# A minibinder against a Sphingomonas S24/S26 peptidase domain

Target, a peptidase S24/S26A/S26B/S26C domain-containing protein from Sphingomonas sp. Leaf242: MFKETFALDASVIEQVAPGRSTTPLTFKAIRVDTRVDAREIDLGAILLVDQAGPRIGRQGALMLYTYAGFAGVSEMFRHPDGTVELLRAADTSIRIALKDLRIWGQVLWIGQPAK

Starting binder, 64 residues: MKRKKKSDYSSNVYDEDGNPYPFIVLLDDDEYYFDTLEEAKEFIKKKGDKGKLLIQVELEIVIN

Co-folded model of the target and the binder:
């Protein structure tokens, strides 16, 4: 049984992740088939997600996560007390213990139909 | 180019371990598969800077 694959022009990677190592390539494509808590990501979108390395604390980096059965995409900040702050839309944020949070990786590219 | 599958198997995108090859060069009506970006780029240079370079990633259907 094949795993389904998704192919992109390699120039996209140089645009969205310049200088990122591709050996090994740690990217996965994720089809959004459930609602995610994220600005401007709709059902049917495909997310290119890099699963390598430490992911928390990079300013401007969008991270794909799941928590308590819900999915979302937001910037994240790790605090000294071991919690992670999710910087959500508007001026809202939530703070979650790291152990309760699954981080899938950094969202590098979003492909979705225009609205 | 190390152990590579023949390009005339355009639907066969997996290595012997079942992992998708991460890099594909489309050239003429053939597909060429590579483990590394460097190998794919060298191939393109040897072919006169021709061919379309793609990355290939596993597609997951559901976020859990």
């Amino acid at each position: 049984m094949f795993k389904e694959t998704f192919a992109l022009d390699a120039s996209v990677i140089e645009q969205v992740a310049p200088g990122r190592s591709t050996t090994p390539l740690t990217f996965k494509a994720i089809r959004v088939d459930t609602r995610v808590d994220a600005r401007e990501i709709d059902l049917g979108a495909i997310l290119l997600v890099d699963q390598a390395g430490p992911r928390i604390g990079r300013q401007g980096a969008l991270m794909l996560y799941t928590y308590a059965g819900f999915a979302g995409v937001s910037e994240m900040f790790r605090h000294p007390d071991g919690t992670v702050e999710l910087l959500r839309a508007a001026d809202t944020s939530i703070r979650i213990a790291l152990k309760d949070l699954r981080i899938w990786g950094q969202v590098l590219w979003i492909g979705q139909p225009a609205k | 180019m190390k152990r590579k599958k023949k390009s005339d198997y355009s639907s066969n995108v997996y290595d012997e371990d079942g992992n998708p090859y991460p890099f594909i060069v489309l050239l003429d009506d053939d597909e060429y598969y590579f483990d590394t970006l460097e190998e794919a780029k060298e191939f393109i240079k040897k072919k006169g800077d021709k061919g379309k370079l793609l990355i290939q990633v596993e597609l997951e259907i559901v976020i859990n």

The site spans two target strands, Thr5 to Asp9 and Phe27 to Val32, with Ala10, Ile13 and Pro24 in nearby helices. The binder's third strand pairs with the first stretch, and its tail with the second. All structures and binding effects here are computed, not measured, and may be mistaken. Each mutant is built on, and compared with, the best so far: the working design.

## The third strand and the start of the tail

Is the L59I mutant predicted to enhance binding? The binder's Leu59 lies against the target's Glu4, Thr5, Ala29 and Arg31. No, predicted binding is essentially unaltered, and Leu59 stays. The mutant cannot be placed reliably, so isoleucine's fit remains uncertain.

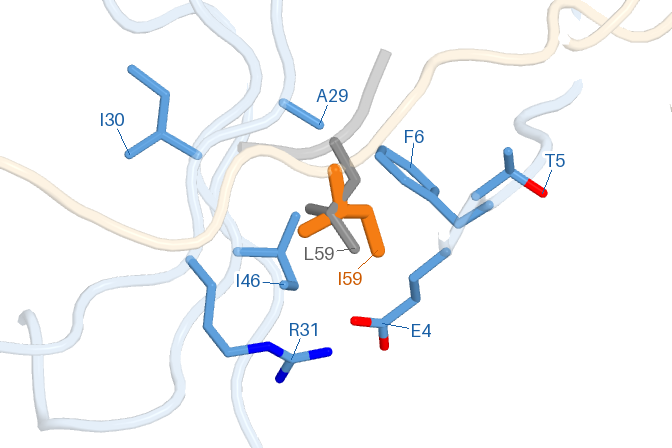
L59I near the target's Glu4, Ala29 and Arg31, with the old side chain gray, the new one orange and target residues blue. Only one of the repeated predictions is pictured each time, with dashes for its possible hydrogen bonds; the text counts only contacts that most of the models share.

What happens to predicted affinity with V57F? The binder's Val57 touches the target's Phe6, Phe27, Lys28, Ala29 and Leu48. Affinity is predicted to rise sharply, and this becomes the working design. Phenylalanine keeps the backbone hydrogen bond to the target's Phe6 and newly reaches Ile13 and Pro24. Its ring probably fills a hydrophobic pocket too roomy for valine.

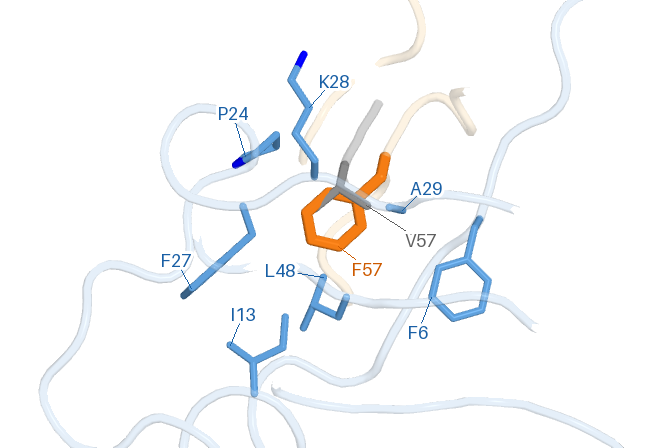
V57F among the target's Ile13, Pro24, Phe27 and Leu48.

Is weaker binding expected with L53W and L59G together? The binder's Leu53 touches and backbone-bonds to the target's Ala10, while Leu59 now also reaches the target's Ile30 and Ile46. Yes, far weaker binding is predicted, with no dependable pose. Tryptophan adds bulk and glycine removes a side chain; either could be responsible.

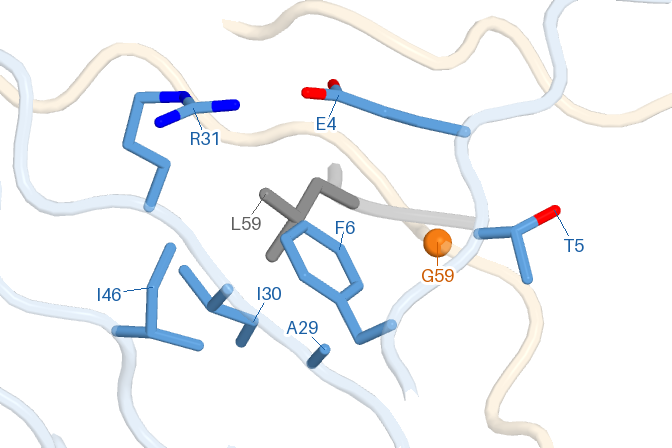
L59G near the target's Ala29, Arg31 and Ile46.

Is predicted binding diminished by I55V? The binder's Ile55 rests against the target's Ala10, Ile13 and Pro24. No, it is about the same, and Ile55 stays. Valine retains those contacts and the backbone bond to the target's Leu8, so the extra methyl group seems dispensable.

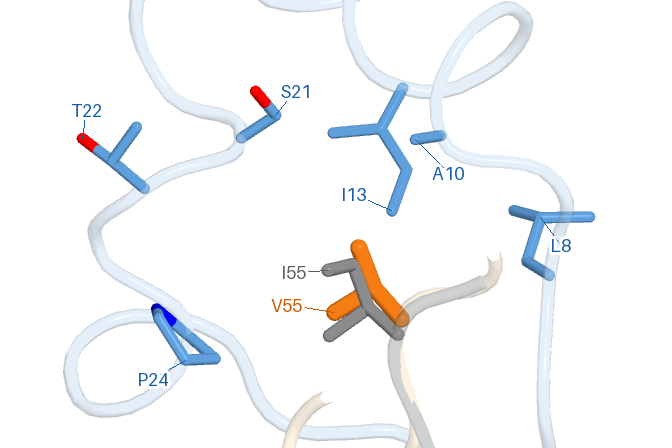
I55V beside the target's Ala10, Ile13 and Pro24.

## The tail and the flanking contacts

Suppose V62I is swapped in: would that be an upgrade? The binder's Val62 touches the target's Ile30. Yes, a predicted upgrade, and the working design takes it. Isoleucine also reaches the target's Thr34 and Ala71, suggesting that a slightly longer aliphatic chain covers this patch better.

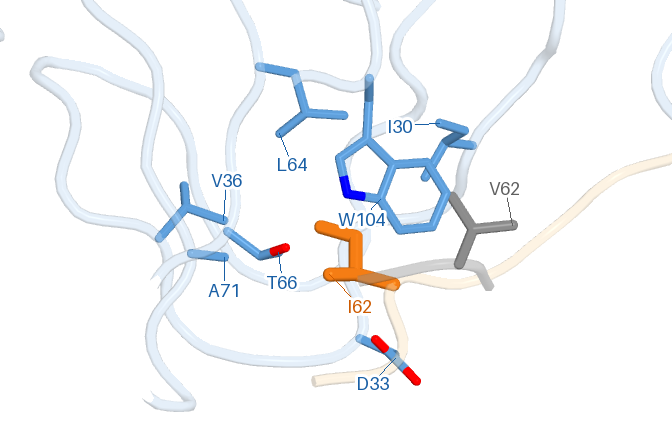
V62I near the target's Ile30 and Ala71.

Is the binder predicted to bind better with P20V and L53W? Its Pro20 meets the target's Thr5, and its Leu53 the target's Ala10. No, the prediction is far worse, and no reliable pose emerges. Both mutants carrying L53W fare badly, which casts suspicion on tryptophan without isolating it.

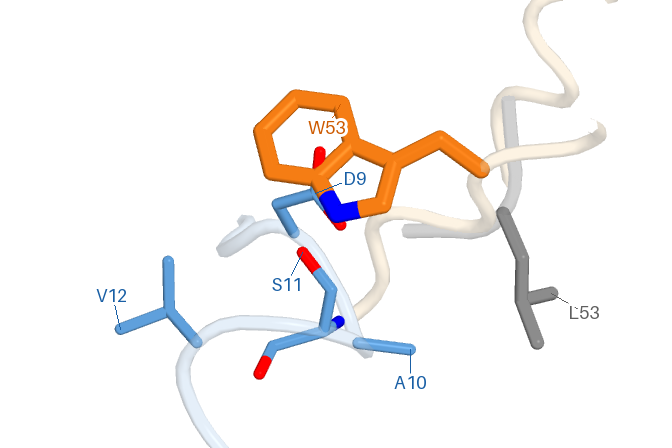
L53W, laid onto the earlier design's pose, beside the target's Asp9 and Ala10.

Do I55L, F57N and L59F together enhance predicted binding? The binder's Ile55 touches the target's Ala10, Ile13 and Thr22, its Phe57 occupies the pocket, and its Leu59 lies between the target's strands. No, they greatly reduce it, leaving the pose uncertain. Polar asparagine in a hydrophobic pocket is a plausible cause, though the other swaps may contribute.

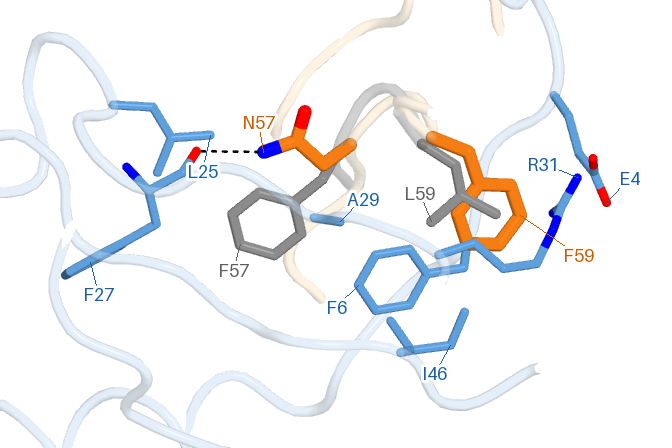
L59F and F57N near the target's Phe6, Phe27, Ala29 and Ile46.

What happens to predicted affinity with Y14F, K52A and I62Q? The binder's Tyr14 touches the target's Phe2 and Thr5 and hydrogen-bonds to the backbone of its Lys3. The binder's Lys52 meets the target's Asp9, and Ile62 covers the Ile30 patch. Predicted affinity falls steeply, with no trustworthy pose. Losing the hydroxyl, the charge or the hydrophobic cover could each matter.

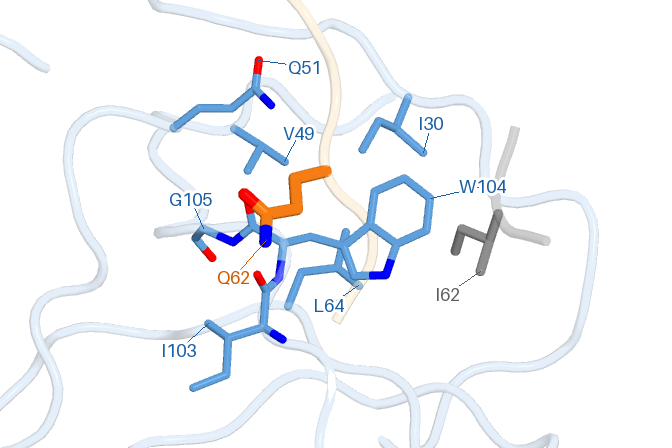
I62Q, laid onto the earlier design's pose, near the target's Ile30, Leu64 and Trp104.

## Both faces of the strand, and the tail's polar residues

Is weaker binding expected with I55V and F57V? The binder's Ile55 and Phe57 both touch the target's Ile13, with Phe57 extending to Pro24 and Leu48. Yes, weaker binding is predicted. Val57 reaches none of those residues. Since I55V alone made little difference earlier, the missing ring is the likelier cause.

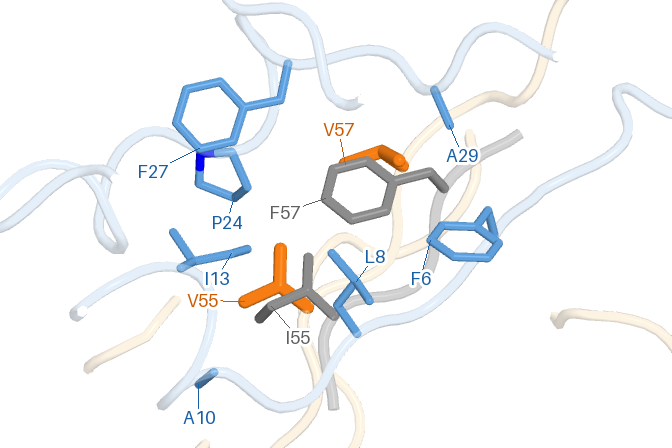
F57V and I55V near the target's Ile13, Pro24 and Phe27.

Is predicted binding diminished by Q56N and E60M? The binder's Gln56 hydrogen-bonds to the target's Thr5, and its Glu60 forms a salt bridge with the target's Lys28. No, it is enhanced, and both swaps enter the working design. Asn56 only grazes the target, and Met60 keeps just the backbone bonds to the target's Ala29 and Arg31. The binder's Asn19 gains a hydrogen bond to the target's Lys3 as Glu58 loses its salt bridge there. These contacts do not explain the gain.

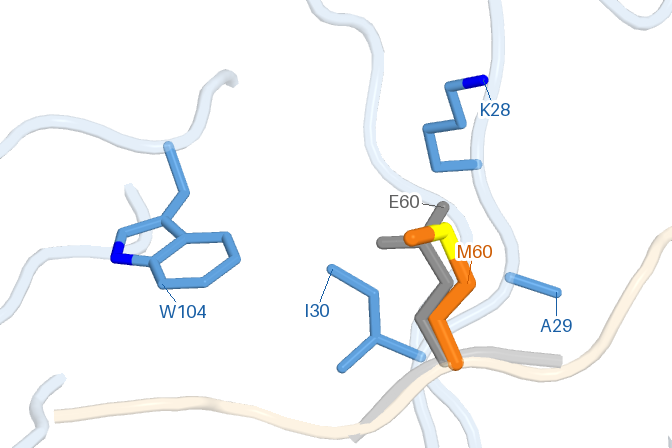
E60M beside the target's Lys28, Ala29 and Ile30.

Would swapping in K52Q, M60E and I61D be an upgrade? The binder's Lys52 and Ile61 touch the target's Asp9 and Asp33 respectively, while Met60 bonds through its backbone. Yes, a predicted upgrade, and all three carry forward. Gln52 hydrogen-bonds to the target's Asp9, Glu60 regains the target's Lys28, and Asp61 pairs with the target's Arg31, despite the like charge of Asp33 nearby. The binder's Glu58 also recovers its salt bridge. Better charge matching may help, but no single swap can be credited.

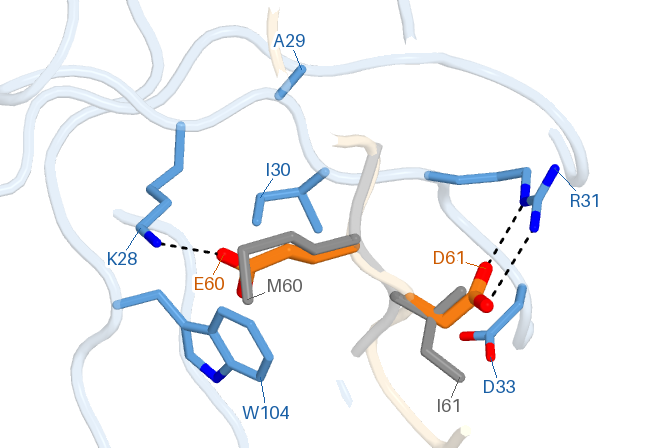
M60E and I61D near the target's Lys28, Arg31 and Asp33.

Is the binder predicted to bind better with F57V and D61I? Its Phe57 fills the pocket, and its Asp61 pairs with the target's Arg31. No, the prediction is far worse. Valine withdraws from the target's Ile13, Pro24 and Leu48, and isoleucine cannot form the salt bridge. Both losses may count.

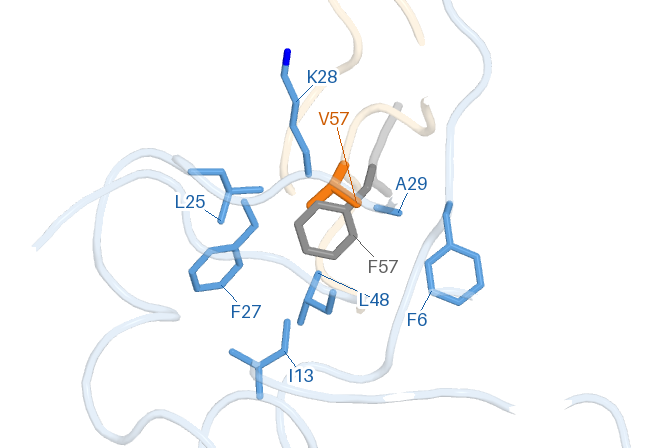
F57V among the target's Ile13, Phe27 and Leu48.

Does combining N56Q, F57V and D61I enhance predicted binding? The binder's Asn56 touches the target's Thr5, while Phe57 and Asp61 hold the pocket and the target's Arg31. No, it greatly reduces it. The pose shifts, and although Gln56 restores the hydrogen bond to Thr5, that apparently cannot offset the lost ring and charge.

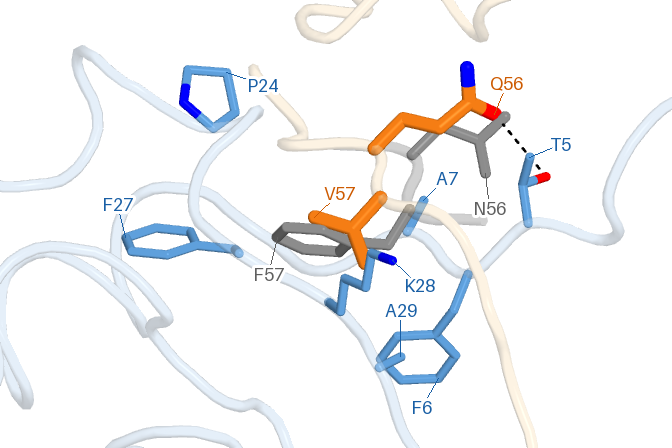
F57V and N56Q near the target's Thr5, Pro24 and Phe27.

What happens to predicted affinity with L54F and N56S? The binder's Leu54 lies across the target's Ala7, Leu8 and Asp9, and its Asn56 meets the target's Thr5. Predicted affinity falls. Phenylalanine finds no new partners, serine makes only glancing contact, and the binder's Glu58 loses its salt bridge with the target's Lys3. Neither swap is isolated.

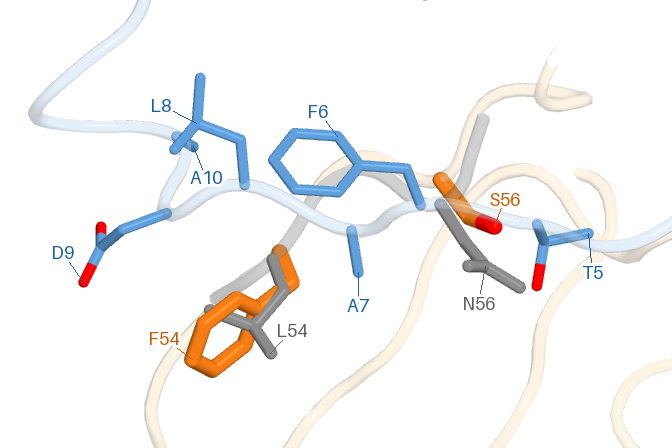
L54F and N56S along the target's Thr5 to Ala10.

## The loop by the target's Thr5, and the tail

Is weaker binding expected with P20Q? The binder's Pro20 sits against the target's Thr5. Yes, weaker binding is predicted. Glutamine keeps that contact, while neighboring contacts rearrange and the binder's Glu58 loses its salt bridge. Proline's rigidity may help hold this loop in shape.

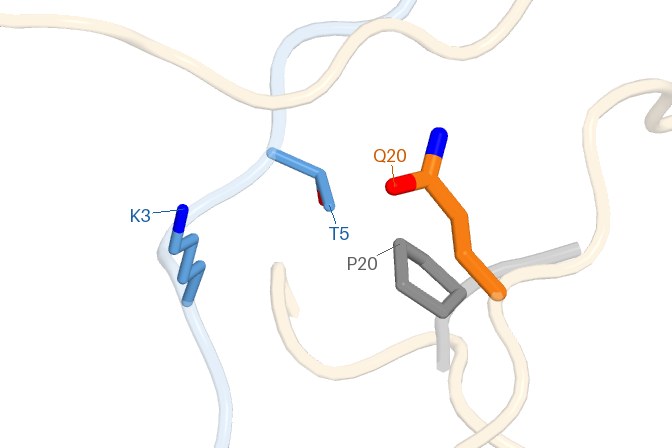
P20Q beside the target's Lys3 and Thr5.

Is predicted binding diminished by E60Y? The binder's Glu60 pairs with the target's Lys28 and touches its Ile30. No, it is roughly undiminished, and Glu60 stays. Tyrosine lies against the target's Lys3 and Lys28 and keeps the backbone bonds to Ala29 and Arg31, which may matter more than the charge.

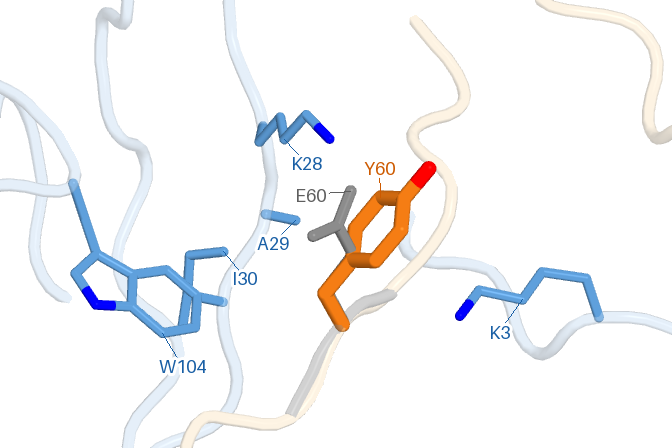
E60Y near the target's Lys3, Lys28 and Ile30.

Suppose I62Y is swapped in: would that be an upgrade? The binder's Ile62 contacts the target's Ile30, Val32, Thr34 and Ala71, with a backbone bond to Asp33. No, a predicted downgrade. Tyrosine lies against the target's Trp104 instead, and the tail's backbone bonds to Asp33 disappear. The ring is probably too bulky for isoleucine's place.

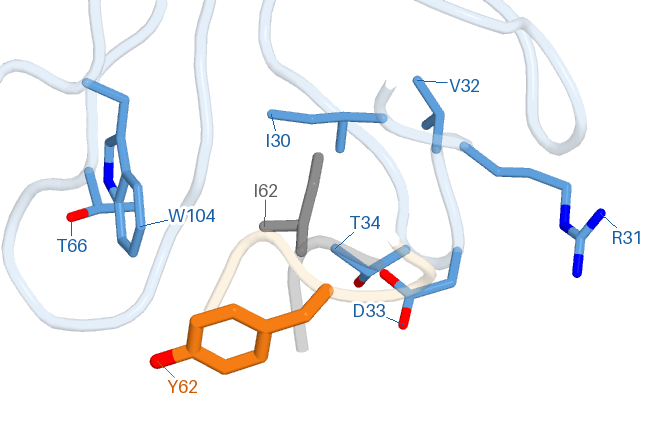
I62Y near the target's Ile30, Asp33 and Trp104.

Is the binder predicted to bind better with I62E? This swap replaces the same binder isoleucine, nestled between the target's Ile30 and Ala71. No, the prediction is worse. Glutamate only brushes the surface, and the binder's Ile63 takes up contacts with the target's Ile30, Val32 and Leu64. A carboxylate likely suits neither this hydrophobic patch nor the target's neighboring Asp33.

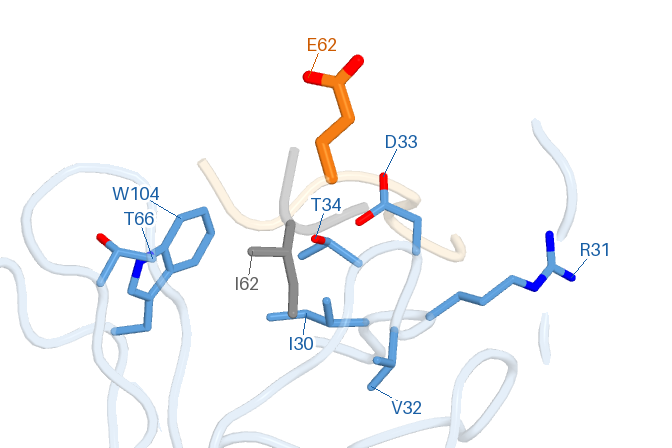
I62E near the target's Ile30, Val32 and Asp33.

## What this target wants

The best design carries K52Q, Q56N, V57F, I61D and V62I. It is predicted to bind far better than the start, with a confidently modelled interface.

Final binder: MKRKKKSDYSSNVYDEDGNPYPFIVLLDDDEYYFDTLEEAKEFIKKKGDKGQLLINFELEDIIN

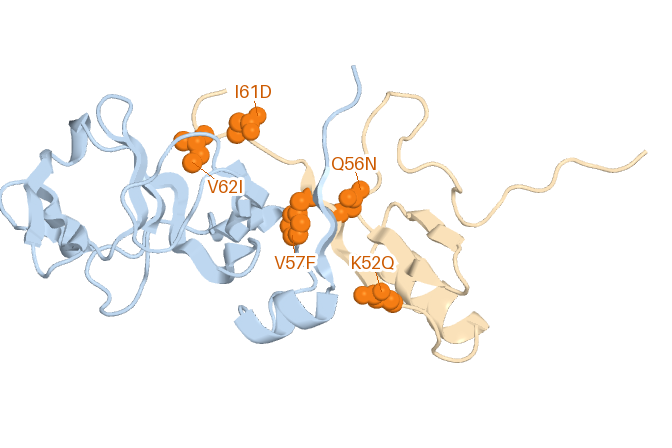
The final complex, with the target pale blue, the binder pale orange and side chains that differ from the start as orange spheres.

The predictions favor a binder whose backbone pairs with both target strands, anchored by hydrophobic side chains at positions 57 and 62. Position 57 does best with phenylalanine reaching the target's Ile13, Pro24 and Leu48, and position 62 with isoleucine against the target's Ile30 and Ala71. Binder position 55 accepts isoleucine or valine, and position 60 glutamate or tyrosine.

Aspartate at 61, facing the target's Arg31, glutamine at 52 and asparagine at 56 are favored only as parts of combined swaps. Proline is preferred over glutamine at 20, and nothing tried improves on the leucines at 53, 54 and 59.

The predictions argue against shrinking the ring at 57 or placing tyrosine or glutamate at 62, and, less certainly, against tryptophan at 53 or polar amides at either anchor.